# Side-chain swaps in a minibinder against pyridoxine/pyridoxamine 5'-phosphate oxidase

Our target is bacterial pyridoxine/pyridoxamine 5'-phosphate oxidase: MSNTPEISALRREYVAAGLHRDDMLADPLAQFGEWMQAALQAHPDDATSMTLATADADGWPAARIVLLKRYDADGFCWFTDFRSEKGQHLQQNPQAELMFYWRGLERQVRIRGRVEQLTHADGETYFHQRPRGSQLSAAASTQSHPVDHRTTLEQRVAALDNAHAEGVIPCPETWGGYCLVPQQYEFWQGRENRLHDRFRYILTASGWMLERLQP

We start from this minibinder: RSYYELFNFKSEEQSREFLKRFIEKYEPDVKLDYEALSAKEIFFYLIGLAIVYEDLIELELYKFLN

Predicted structure:
Amino acid sequence: MSNTPEISALRREYVAAGLHRDDMLADPLAQFGEWMQAALQAHPDDATSMTLATADADGWPAARIVLLKRYDADGFCWFTDFRSEKGQHLQQNPQAELMFYWRGLERQVRIRGRVEQLTHADGETYFHQRPRGSQLSAAASTQSHPVDHRTTLEQRVAALDNAHAEGVIPCPETWGGYCLVPQQYEFWQGRENRLHDRFRYILTASGWMLERLQP
Amino acid sequence: RSYYELFNFKSEEQSREFLKRFIEKYEPDVKLDYEALSAKEIFFYLIGLAIVYEDLIELELYKFLN
């Protein structure tokens, strides 16, 4: 990548400076925003990739990468097929954790909270921003039980594309968004000596409490 | 519109390159003659991958196209 020397310089700057309590903002969302902005400058294509950890009703965990599509005071949002493993988990157990790892900056953020389902209208907005092929794939998959033959899937995709020619493909009811409402943030800054800086925000009745953690 | 445009690629060759990169990364045991695939075959392969890989192909498409 042509920006490798610039990323290396940014990494050295952040590692050398460390993370001090006086630099931490009172609002963890604002703090996340500053770190996301730095990540977007260093790696715009990878900054919004995050690990979503979910668990079933029995507490068995699973994790996978998803893309953060929106975040604000209401929470952190992504979009998926509700019938997927992550969707099934969240319907049985709404507790989840997001993890961002920005390797180029030696930074991690962990965000834990409870997940709420977004409205169908929110889902439609994002669904139609996706490439048409992605829309067709999602719509064709939701119209049936497991496809019993590849030719059948191709026929269904063609029928959907023809039925909606240059028009709008309806967003399936089984496809939409989730929003994690944060209860805890943890910010981690790597250091050369492996004595990493860690700060945790915990939501209390009095607002966010910030504390430094051991490395 | 052309098959490659349905996934926002700028050319058939771009769609072929994406398919090759994705298969080599996530299904390394699959052997395909990428140069022999038609535009239609590439497209429907991508449709199938999108159903199977969901978030992973969305991530890879985003990275490749941006």

Every structure here, and every effect on binding, comes from computation rather than experiment.

## E58W

Our first step, E58W in the binder's fourth helix, ranks worse than the start. The glutamate forms a salt bridge with target K69 and rests against L67. Tryptophan trades both for contact with target R130 and S134, while binder I47 loses several contacts of its own. The start remains the parent, the best design so far.

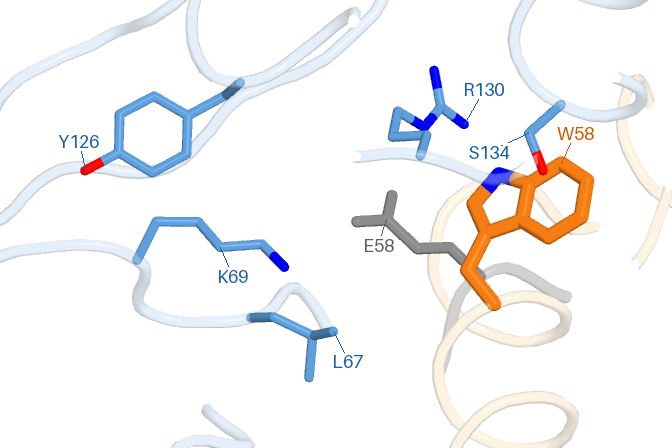
E58W near target L67, K69, R130 and S134, with the old side chain gray, the new one orange and target residues blue. These views use one predicted model apiece and draw its polar contacts as dashes; the text counts only contacts that most of the models share.

## I47E

In helix 3, I47E gives a predicted loss. Isoleucine spans target G133, S137, L153 and V157, whereas glutamate keeps only the first two. A charged group is probably a poor partner for the nonpolar leucine and valine, and we keep I47.

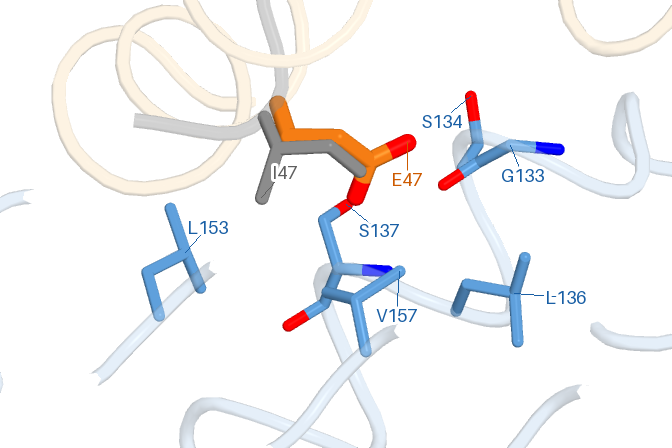
I47E beside target G133, S137, L153 and V157.

## F43W

One helical turn away, F43W ranks far worse. Either ring lies against target V157, but binder F44 now loses its hold on that valine, even as binder E58 gains a salt bridge to target R130. The larger ring may disturb its neighbours, though these shifts hardly explain so large a drop.

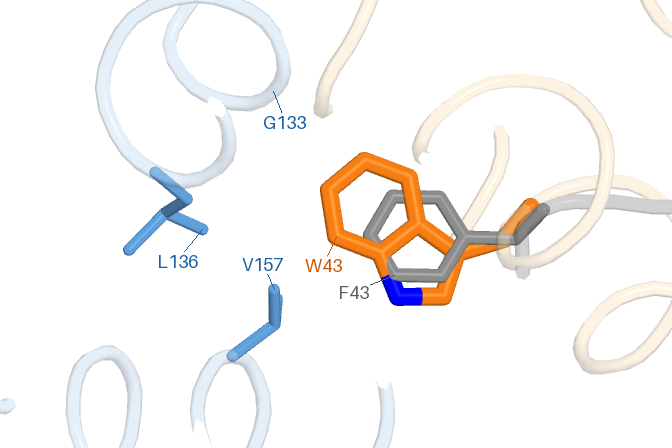
F43W with target G133, L136 and V157.

## L59Y

With L59Y, in helix 4, the ranking is essentially unchanged. Leucine touches target L67; tyrosine instead meets target S49 and I65 and hydrogen-bonds to D46. It looks like an even trade, and the parent stays.

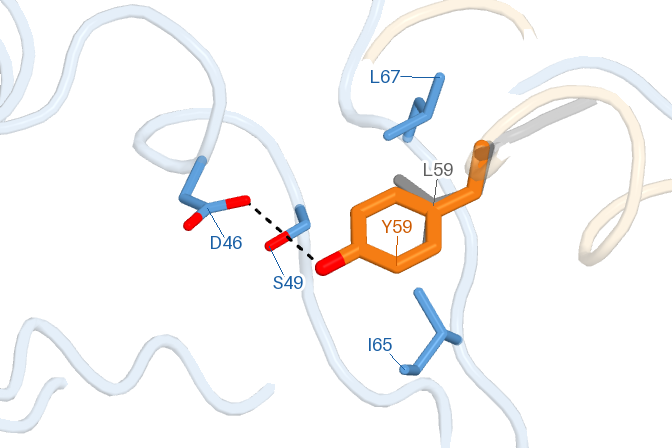
L59Y among target D46, S49, I65 and L67.

## A50E

Back in helix 3, the A50E variant is predicted to bind better. Alanine only grazes target S137. Glutamate reaches further, lying against target S134 and S137, hydrogen-bonding to S134 and forming a salt bridge with R130. The side chain that fares poorly at binder position 47 seems to find suitable polar partners here. We carry A50E forward.

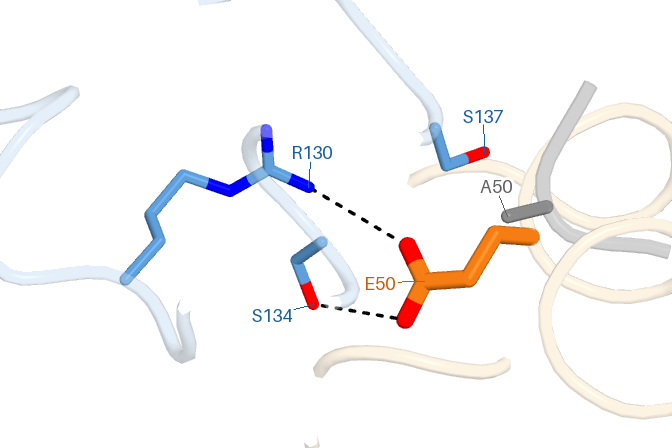
A50E with target R130, S134 and S137.

## L6M and F64A

This step pairs L6M in helix 1 with F64A in helix 4, for a predicted gain. Like leucine, methionine leans on target R132 while its backbone hydrogen-bonds to the backbone of R132 and G133. Binder position 64 has no lasting target contact either way. The contacts leave the gain unexplained, and we cannot credit either swap alone. Both join the parent.

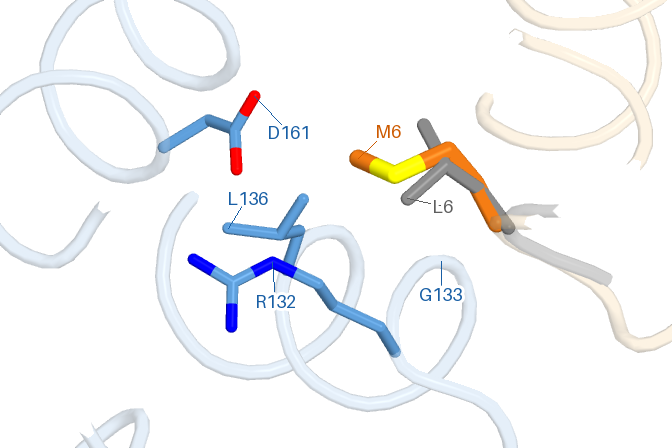
L6M near target R132, G133, L136 and D161.

## N8Y and I51W

Together, N8Y in a loop and I51W in helix 3 rank worse. Tyrosine keeps the contact with target P131, adds R130, and hydrogen-bonds to the backbone of Q129 and R130. Tryptophan meets target S141 and L153, just as isoleucine does. So extra contacts need not help. Added bulk may carry a cost, but we cannot say at which position.

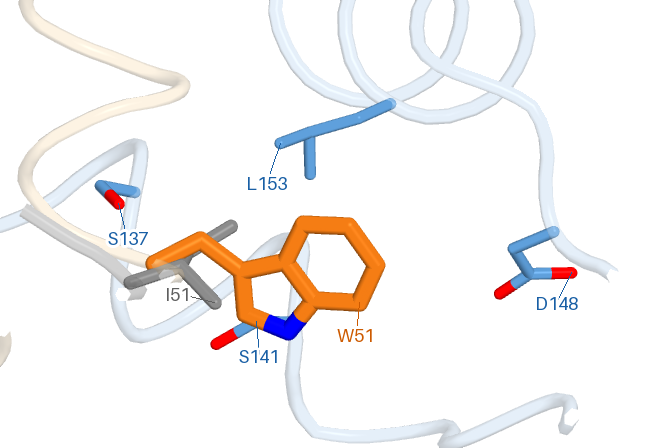
I51W beside target S137, S141 and L153.

## S2K

Near the binder's amino terminus, S2K makes no appreciable difference to the ranking. Neither side chain settles against the target, so the new charge apparently finds no partner there. We keep serine.

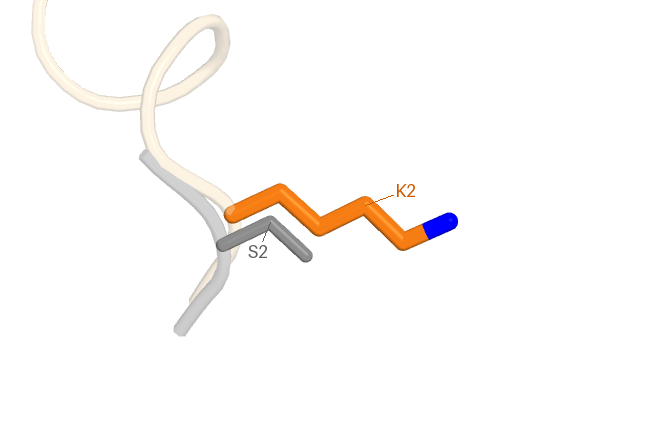
S2K, with no target residue near enough to draw.

## N8V

N8V brings a large predicted loss. The parent's asparagine sits against target P131, but the variant cannot be placed reliably on the target, so we have no new contacts to read. Valine branches close to the backbone and might distort this loop, though that is conjecture.

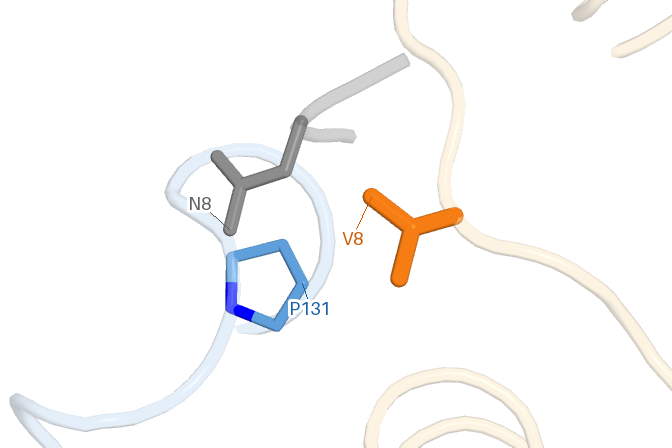
N8V near target P131, with the variant laid onto the parent's pose.

## E41D

Shortening an acid in helix 3 with E41D leaves the ranking about where it is. Neither version engages the target consistently, which probably explains the indifference. The parent stands.

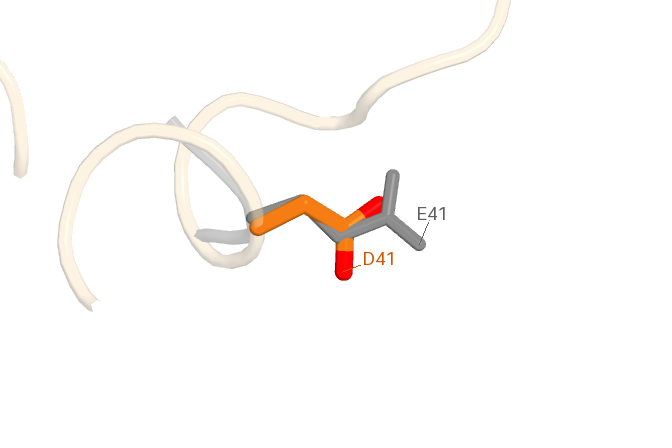
E41D, with no target residue within drawing range.

## F44Y

F44Y, also in helix 3, comes out roughly level with the parent. Both rings lie against target E154 and V157, and the added hydroxyl picks up no new partner. The ring seems to be the useful part, and we stay with phenylalanine.

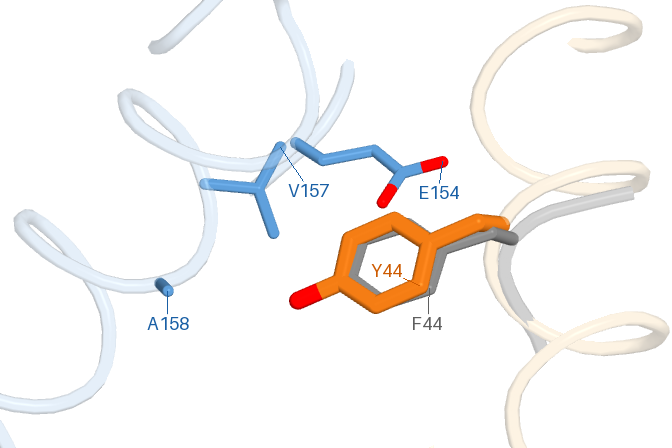
F44Y alongside target E154, V157 and A158.

## L59F

We return to helix 4 with L59F and see no clear predicted change. Contact moves from target L67 to S49. As with tyrosine, an aromatic ring appears to be accommodated without advantage, so leucine remains.

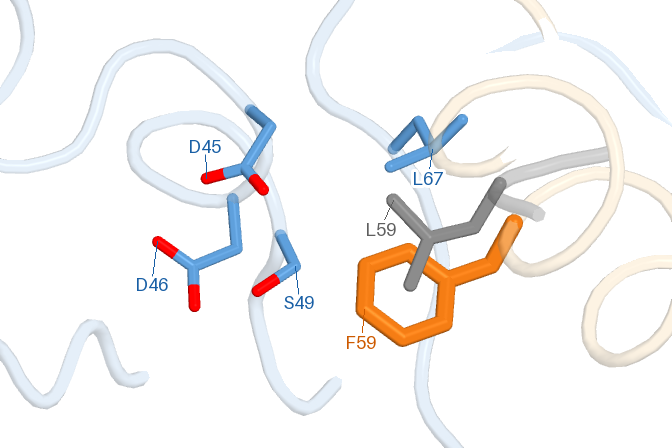
L59F near target D45, D46, S49 and L67.

## R1K and E58K

The design combining R1K and E58K is predicted to bind far worse. At binder position 1, lysine gives up contact with target R132, also ending a close approach of like charges. At 58, the salt bridge to target K69 gives way to a hydrogen bond with the backbone of F79. Reversing that charge is a plausible cause, but this step does not separate the two swaps.

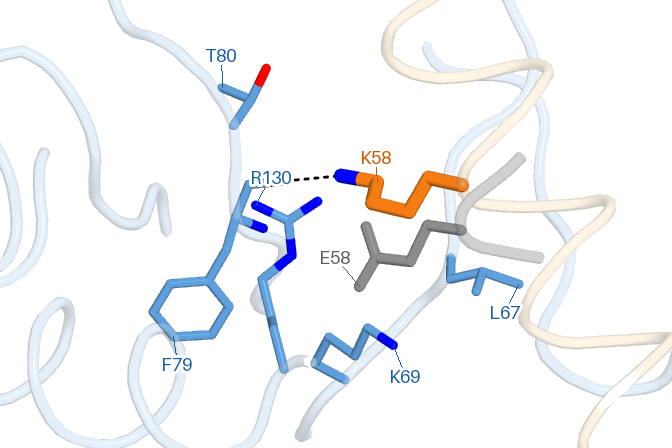
E58K with target L67, K69, F79 and T80.

## E58W on the current parent

Now E58W goes into the parent carrying A50E, L6M and F64A, and again it ranks worse. This time tryptophan lies against target R130 and W175. In both backgrounds the salt bridge to target K69 disappears, suggesting that the ring's contacts cannot replace that charge pair.

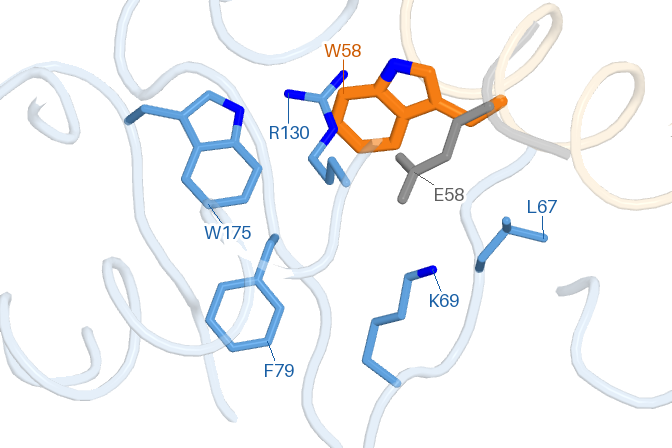
E58W near target K69, R130 and W175.

## F7L and E58Q

Pairing F7L in helix 1 with E58Q produces a predicted loss. Leucine keeps contact with target G133 but not S134, and neutral glutamine forfeits the salt bridge to target K69. Elsewhere, binder E50 loses its bridge to target R130, while binder K40 gains one to target E154. The result fits a preference for acid at 58, although either swap could contribute.

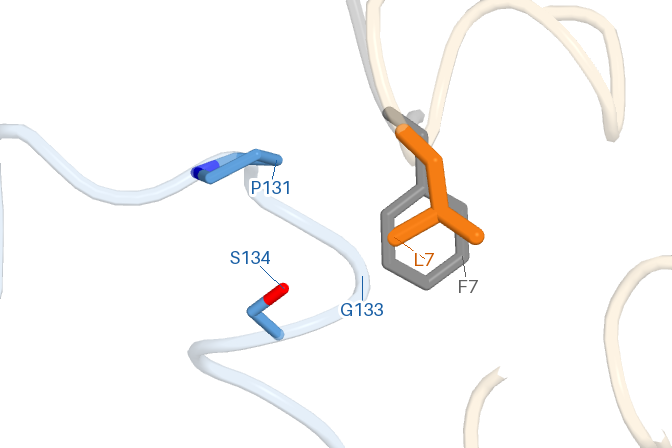
F7L beside target P131, G133 and S134.

## Y62N

Y62N, in helix 4, ranks better. In this parent the tyrosine has no persistent target contact, and asparagine merely brushes target L67. Meanwhile binder D55 exchanges its salt bridge with target K86 for a hydrogen bond to the backbone of L67. The benefit may be indirect, with a smaller side chain letting the helix settle differently. We keep the swap.

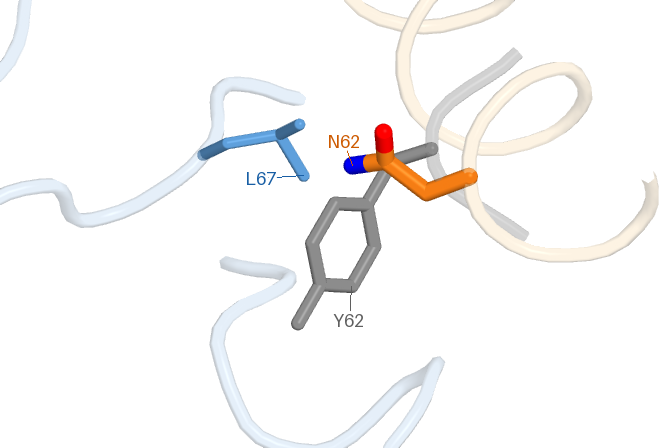
Y62N near target L67.

## What this target wants from a binder

The best design carries L6M, A50E, Y62N and F64A. It ranks far better than the start, and its interface is predicted with confidence.

Here is its sequence: RSYYEMFNFKSEEQSREFLKRFIEKYEPDVKLDYEALSAKEIFFYLIGLEIVYEDLIELELNKALN

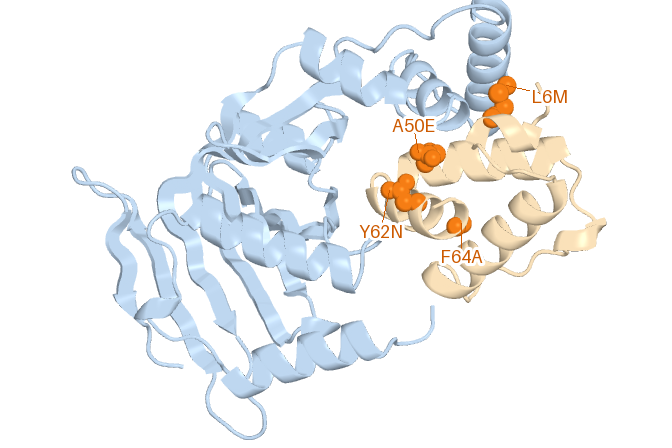
The whole complex, with the target pale blue, the binder pale orange and side chains that differ from the start as orange spheres.

The predictions favor a nonpolar face on binder helix 3, where F43, F44, I47 and I51 cover the patch around target L153 and V157. Tyrosine is tolerated at 44, but tryptophan at 43 and glutamate at 47 are disfavored.

Beside that face, they favor acids that reach basic partners: binder E50 with target R130, and binder E58 with target K69. Every variant that replaces E58 ranks worse. Binder E54 and K63 also pair with target K86 and D46, respectively, though no swap tests them.

Binder M6, F7 and N8 lie along target P131 to G133, with backbone hydrogen bonds from position 6, and asparagine is strongly preferred to valine at 8. In binder helix 4, position 59 accepts leucine or an aromatic ring, while 62 does better with asparagine than tyrosine. Overall, the predictions favor preserving the nonpolar patch, matching charges around it, and avoiding extra bulk where a side chain already fits.